The target is the lipase modulator from Roseateles, or possibly one domain of it.

Target sequence: MDEATRLDVEKLFSLNEPAARVRKQRMLEASLPPDAAREFAALMSRYDHYQEAQFQQLPPGEAAHSRADAMAQFDRLRALRVQYFGALLAERLYGAEEAQQLKLLAQFPIDPRP

Starting nanobody (VHH), numbered sequentially like the target: QVQLVESGGGLVQAGGSLRLSCTASGRISSKTAIAWFRQAPGKERDRVSAISLIGGYTWYHDSVKGRFTISRDNAKNTVYLQMNSLKPEDTAVYYCAAIEPLGGFWVLEEDYWGQGTQVTVSS

The predicted pose of the binder on its target:
């Protein structure tokens, strides 16, 4: 499972109705071998719990007033992903995005100085 | 290119209600949340509420919990902010924005912002 798989899970959660999401999930699981279906169902459940935790613990739009603030927020987000997915799966799901975010974080504006 | 348009602002008596709307004119697939912010004259812009475009999870600033409700209608590409029990301190220009769930990663790209709608709550 990788970043493309995570994006597919996100697409399922963005469907309008919870009932429609459950039906589509069941159809996908029925088309998979039993082991793959169990893995997919576990990922859906972990993603659901992770999303709720993220919104409560790391609310969108929180300002970062320094590079240190931005790094702390990034570290909290990474820790949350490891908590809900484990280190190996979190790397597969988010590693490319996090690498890009680290590059942008290194460009965080420094206070003007003489 | 996405444009966000707010509507529903106005003048209301303290204790009254207003419903703000935020309608997206395009795809916001690179963003995973819509948030409401407000800015009163001479003050910094404050975060009010947010909703996940992915799970429908919601967040509220403590100052509005129990009075404001955020919701969405995906068929209309619209997010609503129902504001009840309004107080004079709620007076502000209200902005919606399409953002990443972590505002601290605003460095990925500029968020999409609406032009704002005025809310005025008189005593």
């Amino acid at each position: 499972m990788d970043e493309a798989t995570r994006l597919d899970v996100e697409k399922l959660f963005s469907l309008n109705e919870p009932a429609a999401r459950v039906r589509k999930q069941r159809m996908l699981e029925a088309s998979l071998p039993p082991d793959a279906a169990r893995e997919f169902a576990a990922l859906m459940s972990r993603y659901d719990h992770y999303q709720e935790a993220q919104f409560q613990q790391l609310p969108p739009g929180e300002a970062a007033h320094s590079r240190a603030d931005a790094m702390a927020q990034f570290d909290r987000l990474r820790a949350l992903r490891v908590q809900y997915f484990g280190a190996l799966l979190a790397e597969r799901l988010y590693g490319a995005e996090e690498a890009q975010q680290l590059k942008l974080l290194a460009q965080f504006p420094i206070d003007p100085r003489p | 290119q996405v444009q966000l348009v707010e509507s529903g602002g106005g003048l209301v008596q303290a204790g009254g209600s207003l419903r703000l709307s935020c309608t997206a004119s395009g795809r916001i697939s690179s963003k995973t949340a819509i948030a409401w912010f407000r800015q009163a004259p001479g003050k910094e812009r404050d975060r009010v509420s947010a909703i996940s475009l992915i799970g429908g999870y919601t967040w509220y600033h403590d100052s509005v919990k129990g009075r404001f409700t955020i919701s969405r209608d995906n068929a209309k590409n619209t997010v609503y902010l129902q504001m009840n029990s309004l107080k004079p301190e709620d007076t502000a220009v209200y902005y919606c924005a399409a953002i990443e769930p972590l505002g601290g990663f605003w460095v990925l790209e500029e968020d999409y912002w609406g032009q704002g709608t005025q809310v005025t709550v008189s005593s």

All structures and binding outcomes here come from computational predictions, not from measurements.

## Design 1: CDR1 and CDR3

Carrying p.Ser30Gly, p.Lys31Asn and p.Val107Pro, the binder is predicted to attach less firmly than the starting design. None of the original residues has a steady target contact, and the variant cannot be placed with confidence. Glycine loosens a backbone and proline restricts it, so altered loop shape is a possible cause.

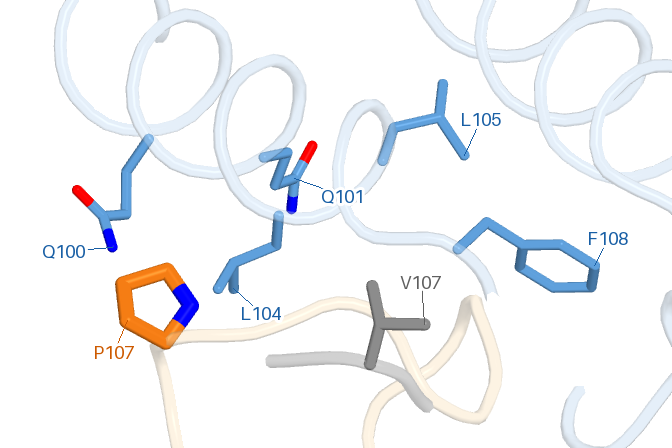
p.Val107Pro, overlaid on the earlier pose near target Gln101, Leu104 and Leu105, with the old side chain gray, the new one orange and target residues blue. Only one of the repeated predictions is pictured each time, with dashes for its possible hydrogen bonds; the discussion ignores those that don't recur across predictions.

## Design 2: Isoleucine at 57

The predicted affinity of the p.Tyr57Ile variant comes out behind the starting design. In CDR2, Tyr57 hydrogen-bonds to the side chain and backbone of target Asp48 and lies against target Gln51, Glu52 and Phe55. Isoleucine has neither the flat ring nor the hydroxyl, and no reliable pose emerges.

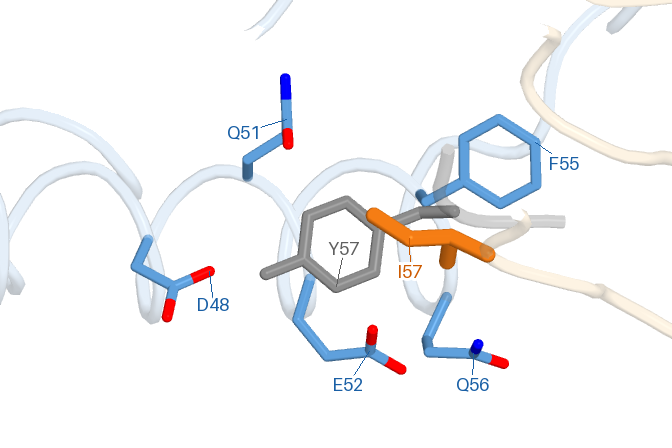
p.Tyr57Ile beside target Asp48, Gln51, Glu52 and Phe55.

## Design 3: Positions 58, 105 and 106

With p.Thr58Leu, p.Phe105Met and p.Trp106Ile, predicted binding suffers badly. Originally, the backbone of CDR2 Thr58 bonds to target Gln56, CDR3 Phe105 touches target Phe74 and Gln101, and Trp106 has no steady partner. The variant's placement is uncertain, and no single mutation can be blamed.

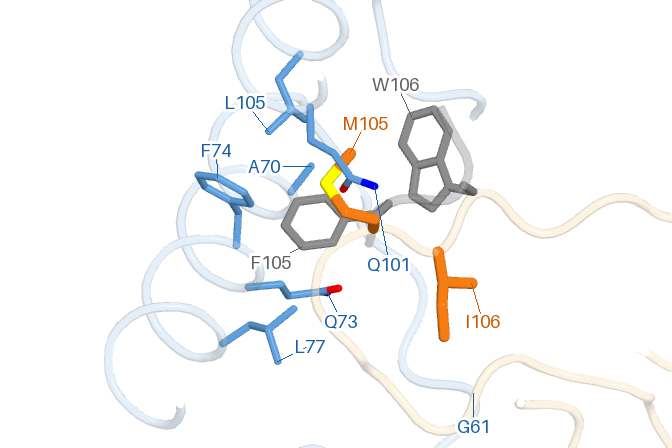
p.Phe105Met and p.Trp106Ile near target Gln73, Phe74, Leu77 and Gln101.

## Design 4: Along CDR2

All told, the variant with p.Ser52Leu, p.Tyr57Met and p.Trp59Met is expected to bind much more weakly. All three original residues touch target Phe55, and Trp59 also meets target Pro59. No dependable pose remains, perhaps because flexible methionines are poor substitutes for broad, rigid rings.

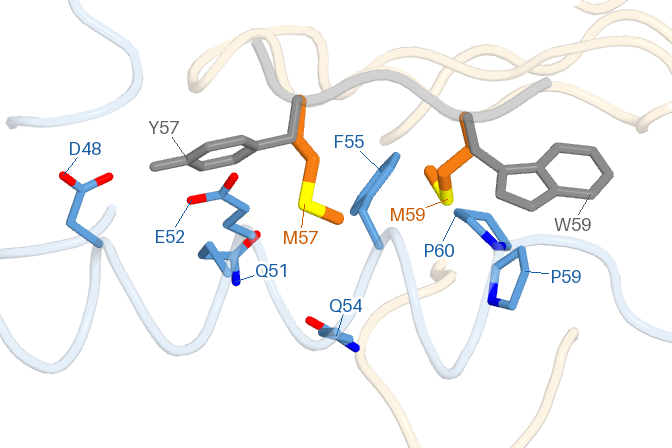
p.Tyr57Met and p.Trp59Met, overlaid on the earlier pose around target Asp48, Phe55 and Pro59.

## Design 5: Threonine at 57

Carrying p.Tyr57Thr, the binder is predicted to hold on far less firmly, again without a trustworthy pose. Threonine keeps a hydroxyl but is probably too short to span the target helix from Asp48 to Phe55 as tyrosine does.

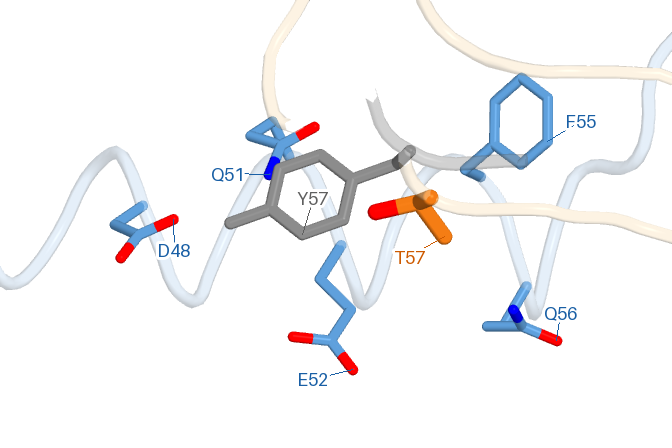
p.Tyr57Thr beside target Asp48, Gln51, Glu52 and Phe55.

## Design 6: Histidine at 52

The computed affinity of p.Ser52His comes out ahead of the starting design, making this the best design so far. Like serine, histidine touches target Phe55, but its ring may offer a better surface.

The pose also shifts. Binder Ile54 reaches target Asn16 and binder Asn74 bonds to target Glu17, while binder Arg47 loses its bond to target Pro59 and binder Leu102 leaves target Leu77. The benefit may therefore extend beyond the ring itself.

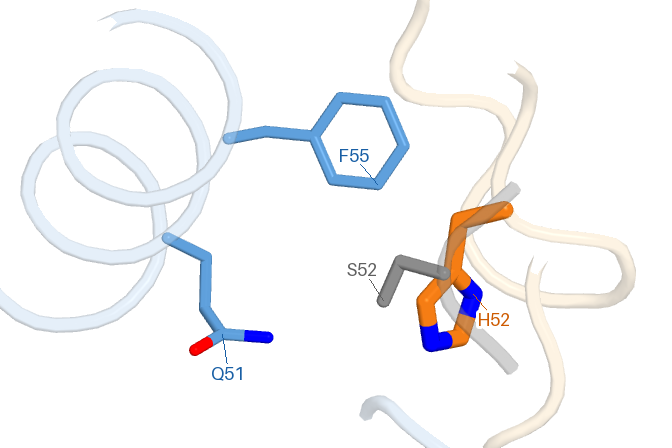
p.Ser52His next to target Gln51 and Phe55.

## Design 7: Asparagine at 55

With p.Gly55Asn, predicted binding is essentially unaffected, and the mutation is not kept. This CDR2 glycine only grazes target Pro18, whereas asparagine hydrogen-bonds to target Arg21 and Gln51. Binder Ile54 meanwhile loses target Asn16. New hydrogen bonds need not pay, since polar groups give up water to form them.

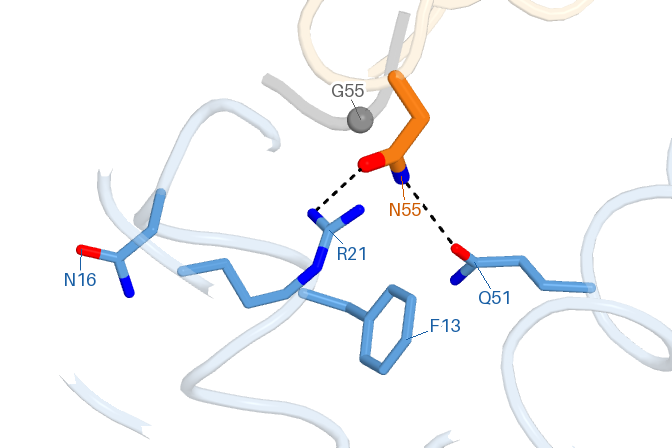
p.Gly55Asn among target Phe13, Asn16, Arg21 and Gln51.

## Design 8: Positions 54, 109 and 111

Overall, the variant with p.Ile54Met, p.Glu109Ala and p.Asp111Tyr is predicted to bind more strongly than the best design so far, and all three mutations carry forward. In CDR2, position 54 moves from target Ser14 and Asn16 to Asn16 and Glu17. In CDR3, position 109 has no steady contact before or after.

Tyr111 replaces an unengaged aspartate, bonding to the backbone of target Gly61 and resting against it and target Arg113. Binder Leu102 also gains a backbone bond to target Gln101. The tyrosine's reach plausibly helps, but its contribution is not isolated.

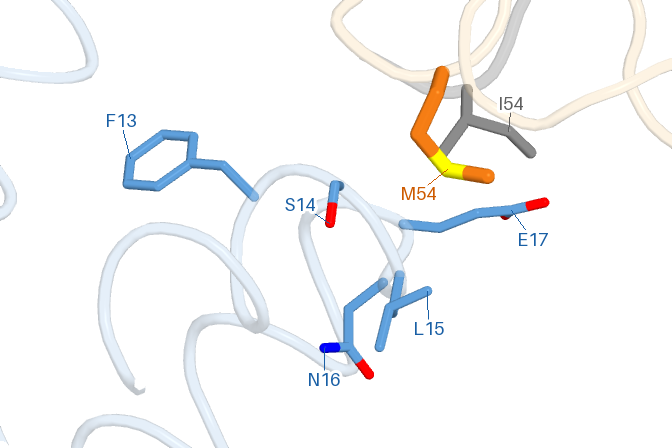
p.Ile54Met along target Phe13 through Glu17.

## Design 9: Positions 55, 57 and 102

Carrying p.Gly55Arg, p.Tyr57Phe and p.Leu102Phe, the binder is expected to attach more firmly, and this becomes the best design so far. Where glycine had no steady contact, Arg55 forms a salt bridge with target Asp48, bonds to target Gln51 and leans on target Phe13.

Phe57 gives up the hydroxyl's bond to Asp48 but keeps its ring against target Gln51, Glu52 and Phe55. Phe102 retains the backbone bond to target Gln101 and adds packing against it and target Leu104. Credit goes to the set, though arginine seems to take over at Asp48.

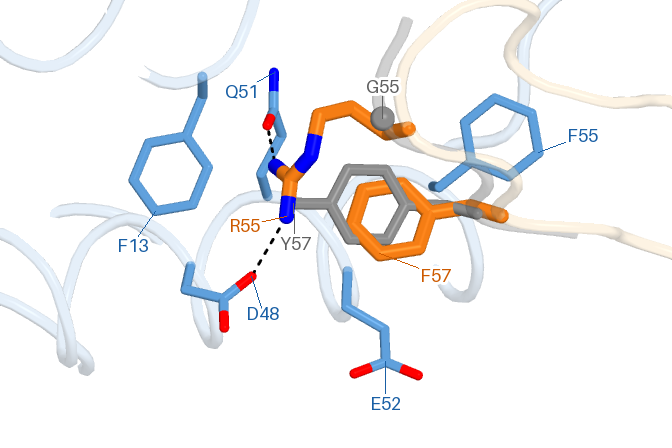
p.Tyr57Phe and p.Gly55Arg with target Phe13, Asp48, Gln51, Glu52 and Phe55.

## Design 10: Positions 104, 105 and 108

The modelled affinity with p.Gly104Ser, p.Phe105Leu and p.Leu108Tyr comes out about even with design 9, which stays in place. Within CDR3, Ser104 trades glycine's backbone bond to target Gln54 for bonds to target Arg81, Glu97 and Gln101. Tyr108 leaves Gln101 and extends to target Phe108 and Ile110.

However, Leu105 keeps only target Gln101 from phenylalanine's broad footprint, and binder Phe102 loses its hold on that glutamine. Gains and losses may cancel.

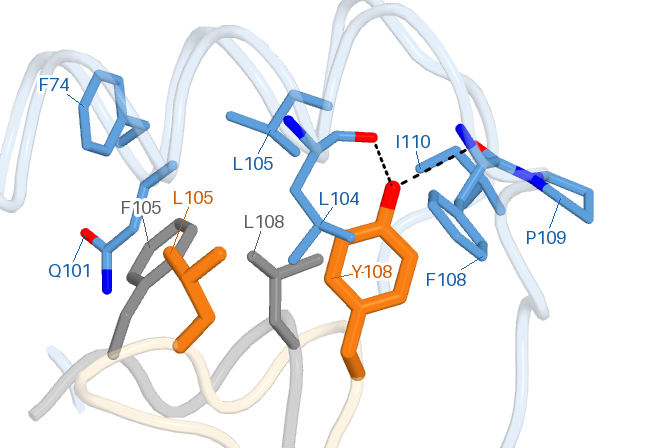
p.Leu108Tyr and p.Phe105Leu near target Phe74, Gln101, Leu104, Leu105 and Phe108.

## Design 11: Valine at 100

As for p.Glu100Val, computed binding is about the same, and glutamate stays. Neither side chain at this CDR3 position steadily touches the target, which probably explains why removing the charge matters little.

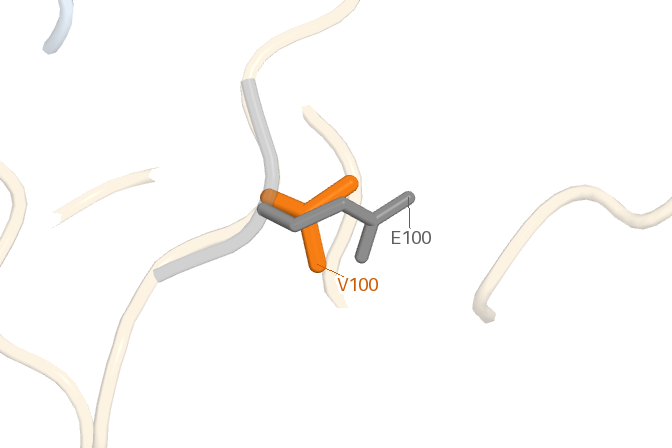
p.Glu100Val, with no target residue close enough to draw.

## Design 12: Positions 55, 102 and 111

Taken together, p.Arg55Gln, p.Phe102Gly and p.Tyr111Phe are predicted to weaken binding, so design 9 stands. Gln55 bonds to target Arg21 and the backbone of target Phe13 and Asn16, but the Asp48 salt bridge is gone. Gly102 loses target Gln101 and Leu104, while Phe111, lacking a hydroxyl, touches target Gly61 without bonding to it. Any of these losses could contribute.

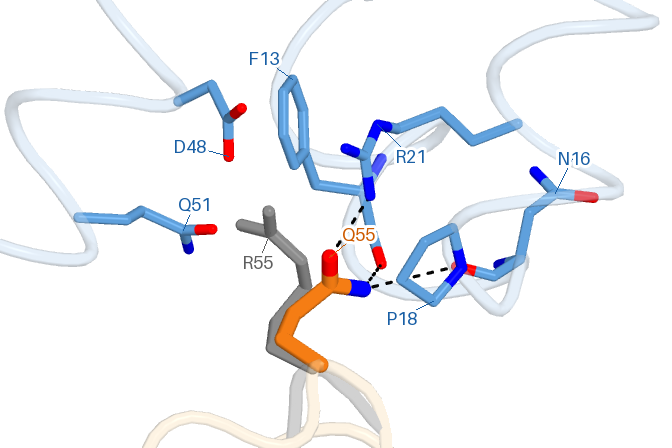
p.Arg55Gln among target Phe13, Asn16, Arg21, Asp48 and Gln51.

## Design 13: Positions 54, 103 and 111

Carrying p.Met54Ser, p.Gly103Leu and p.Tyr111Arg, the binder is expected to attach about as firmly as design 9, and none is kept. Ser54 touches target Ser14 just as methionine does. Leu103 adds packing on target Glu97 and Gln101, though binder Phe102 lets go of Gln101. Arg111 shifts the backbone-directed bond from target Gly61 to Glu62, suggesting that this loop accepts different hydrogen-bond donors.

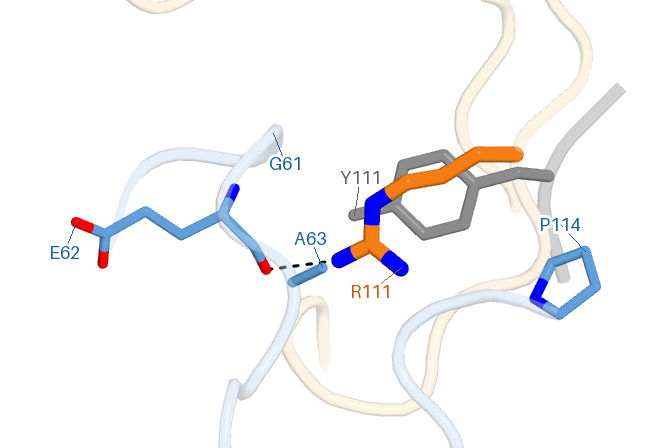
p.Tyr111Arg beside target Gly61, Glu62, Ala63 and Pro114.

## Design 14: Positions 55, 99 and 107

The predicted affinity with p.Arg55Asp, p.Ile99Leu and p.Val107Asn falls far behind the best design so far. Asp55 pairs with target Arg21 but abandons target Phe13, Asp48 and Gln51. In CDR3, Leu99 still touches target Pro60, and Asn107 keeps target Ala70 and Gln73 while adding a bond to the latter.

Binder Phe102 also loses target Gln101. The charge reversal is a plausible, unproven culprit, since it puts an acid where arginine had complemented Asp48.

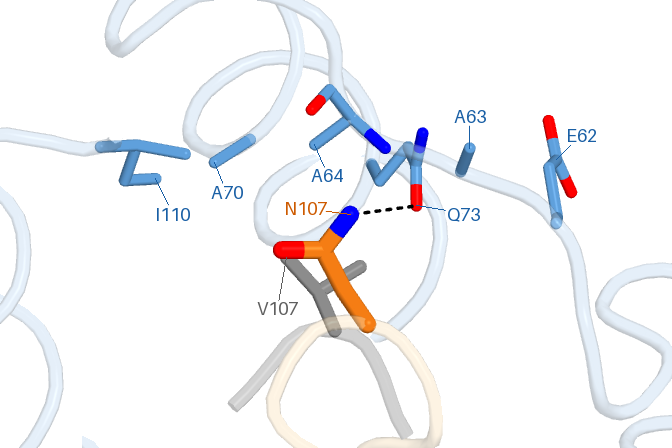
p.Val107Asn near target Ala64, Ala70 and Gln73.

## Design 15: Positions 52, 57 and 103

With p.His52Ser, p.Phe57Tyr and p.Gly103Leu, modelled binding suffers relative to design 9. Ser52 still touches target Phe55, Tyr57 regains its bonds to target Asp48, and Leu103 lies against target Glu97, Gln100 and Gln101. Binder Arg55 loses its bond to target Gln51, as does binder Phe102 to target Gln101. Design 6 suggests that giving up histidine is part of the cost.

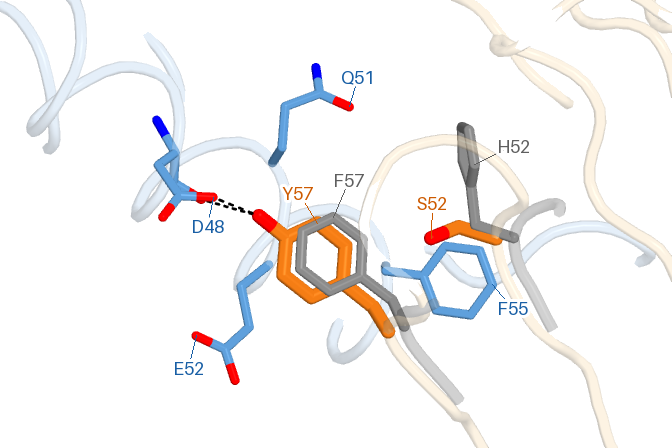
p.Phe57Tyr and p.His52Ser with target Asp48, Gln51, Glu52 and Phe55.

## Design 16: Positions 57, 104 and 105

All told, the variant with p.Phe57Val, p.Gly104Phe and p.Phe105Val is predicted to bind much more weakly than design 9. Val57 keeps target Phe55 but loses Gln51 and Glu52, echoing the earlier non-aromatic replacements. Phe104 forfeits glycine's backbone bond to target Gln54, and both it and Val105 touch only target Gln101. Their separate effects are unknown.

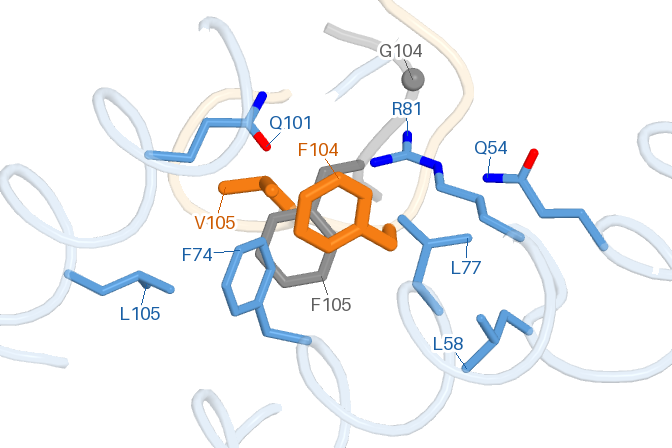
p.Phe105Val and p.Gly104Phe near target Gln54, Phe74, Leu77 and Gln101.

## Design 17: Serine at 105

Carrying p.Phe105Ser, the binder is predicted to attach more firmly, replacing design 9 as the best design so far. Phenylalanine rests against target Gln73, Phe74, Leu77, Gln101 and Leu105, whereas serine merely brushes target Gln54, Leu77 and Gln101.

These local contacts do not explain the gain. Removing bulk may let the binder settle differently: its Lys31 now touches target Ser14, its Arg47 bonds to the backbone of target Pro60, and its Tyr111 regains target Arg113.

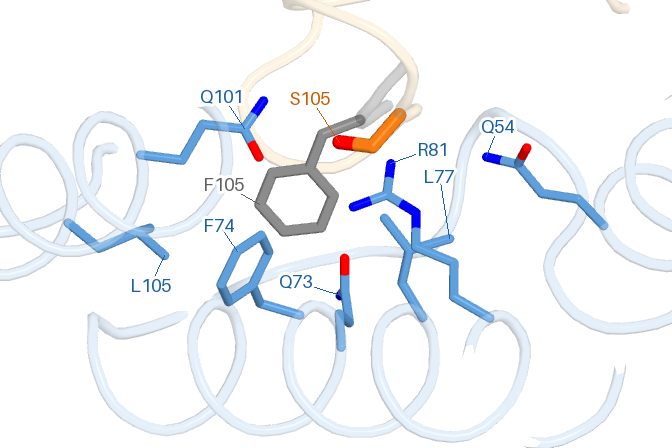
p.Phe105Ser among target Gln54, Gln73, Phe74, Leu77, Gln101 and Leu105.

## Design 18: Positions 30, 105 and 108

The expected affinity with p.Ser30Leu, p.Ser105Lys and p.Leu108Pro comes out far behind design 17. None of the new residues holds a steady contact. CDR1 position 30 loses its bond to the backbone of target Ser14, position 108 leaves target Leu105, and binder Phe102 loses its Gln101 bond and Leu104 packing on the target. Proline may distort CDR3, though it is not tested alone.

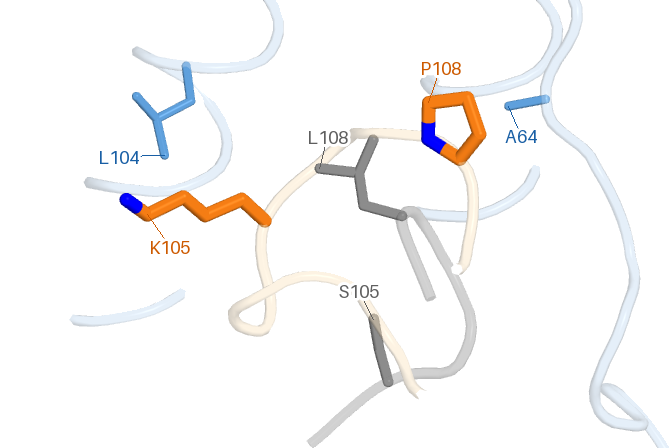
p.Ser105Lys and p.Leu108Pro near target Ala64 and Leu104, with the old binder overlaid on the new pose.

## Design 19: Positions 54, 102 and 110

With p.Met54Ser, p.Phe102Tyr and p.Glu110Lys, predicted binding is little changed from design 17, and the mutations are not kept. Ser54 retains target Ser14 but not Glu17. Tyr102 reproduces phenylalanine's contacts with target Gln101 and Leu104, and CDR3 position 110 remains unengaged. Binder Lys31 swaps target Ser14 for a salt bridge with target Glu10, without evident net benefit.

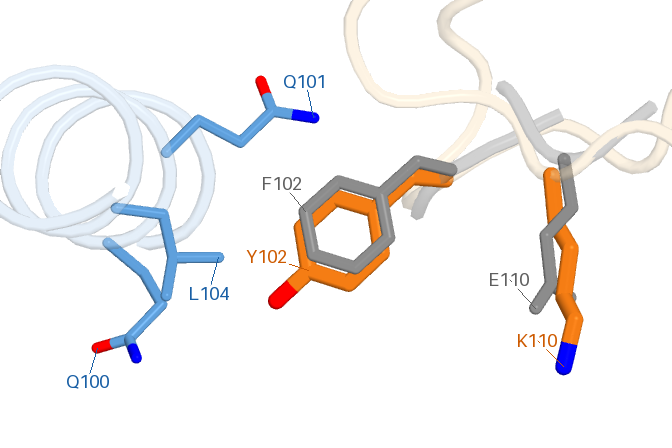
p.Phe102Tyr and p.Glu110Lys, with target Gln100, Gln101 and Leu104.

## What the predictions favor

The best overall is design 17, with a confidently modelled interface and much stronger predicted binding than the start. It carries p.Ser52His, p.Ile54Met, p.Gly55Arg, p.Tyr57Phe, p.Leu102Phe, p.Phe105Ser, p.Glu109Ala and p.Asp111Tyr.

Final sequence: QVQLVESGGGLVQAGGSLRLSCTASGRISSKTAIAWFRQAPGKERDRVSAIHLMRGFTWYHDSVKGRFTISRDNAKNTVYLQMNSLKPEDTAVYYCAAIEPFGGSWVLAEYYWGQGTQVTVSS

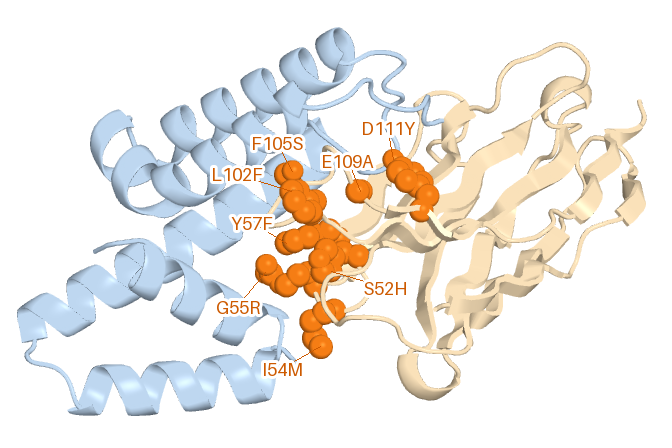
The final complex, with the target pale blue, the binder pale orange and side chains that differ from the start as orange spheres.

The predictions favor rings around target Phe55: histidine at binder position 52, an aromatic at 57 and the original Trp59. Beside them, binder Arg55 complements target Asp48 and Gln51, despite sitting near the like-charged target Arg21.

The target's Pro59 to Glu62 loop takes hydrogen bonds to its backbone from binder Arg47 and a long donor at 111, either tyrosine or arginine. Along target Gln101 to Leu105, the models favor an aromatic at binder 102 and accept leucine or tyrosine at 108. At binder 105, small serine is preferred to phenylalanine despite touching less. Binder positions 54, 100 and 110 appear tolerant.

The clearest thing to avoid is a non-aromatic residue at binder 57. Aspartate at 55, glycine at 102 and proline at 107 or 108 also accompany weaker predicted binding, though only in combination with other mutations.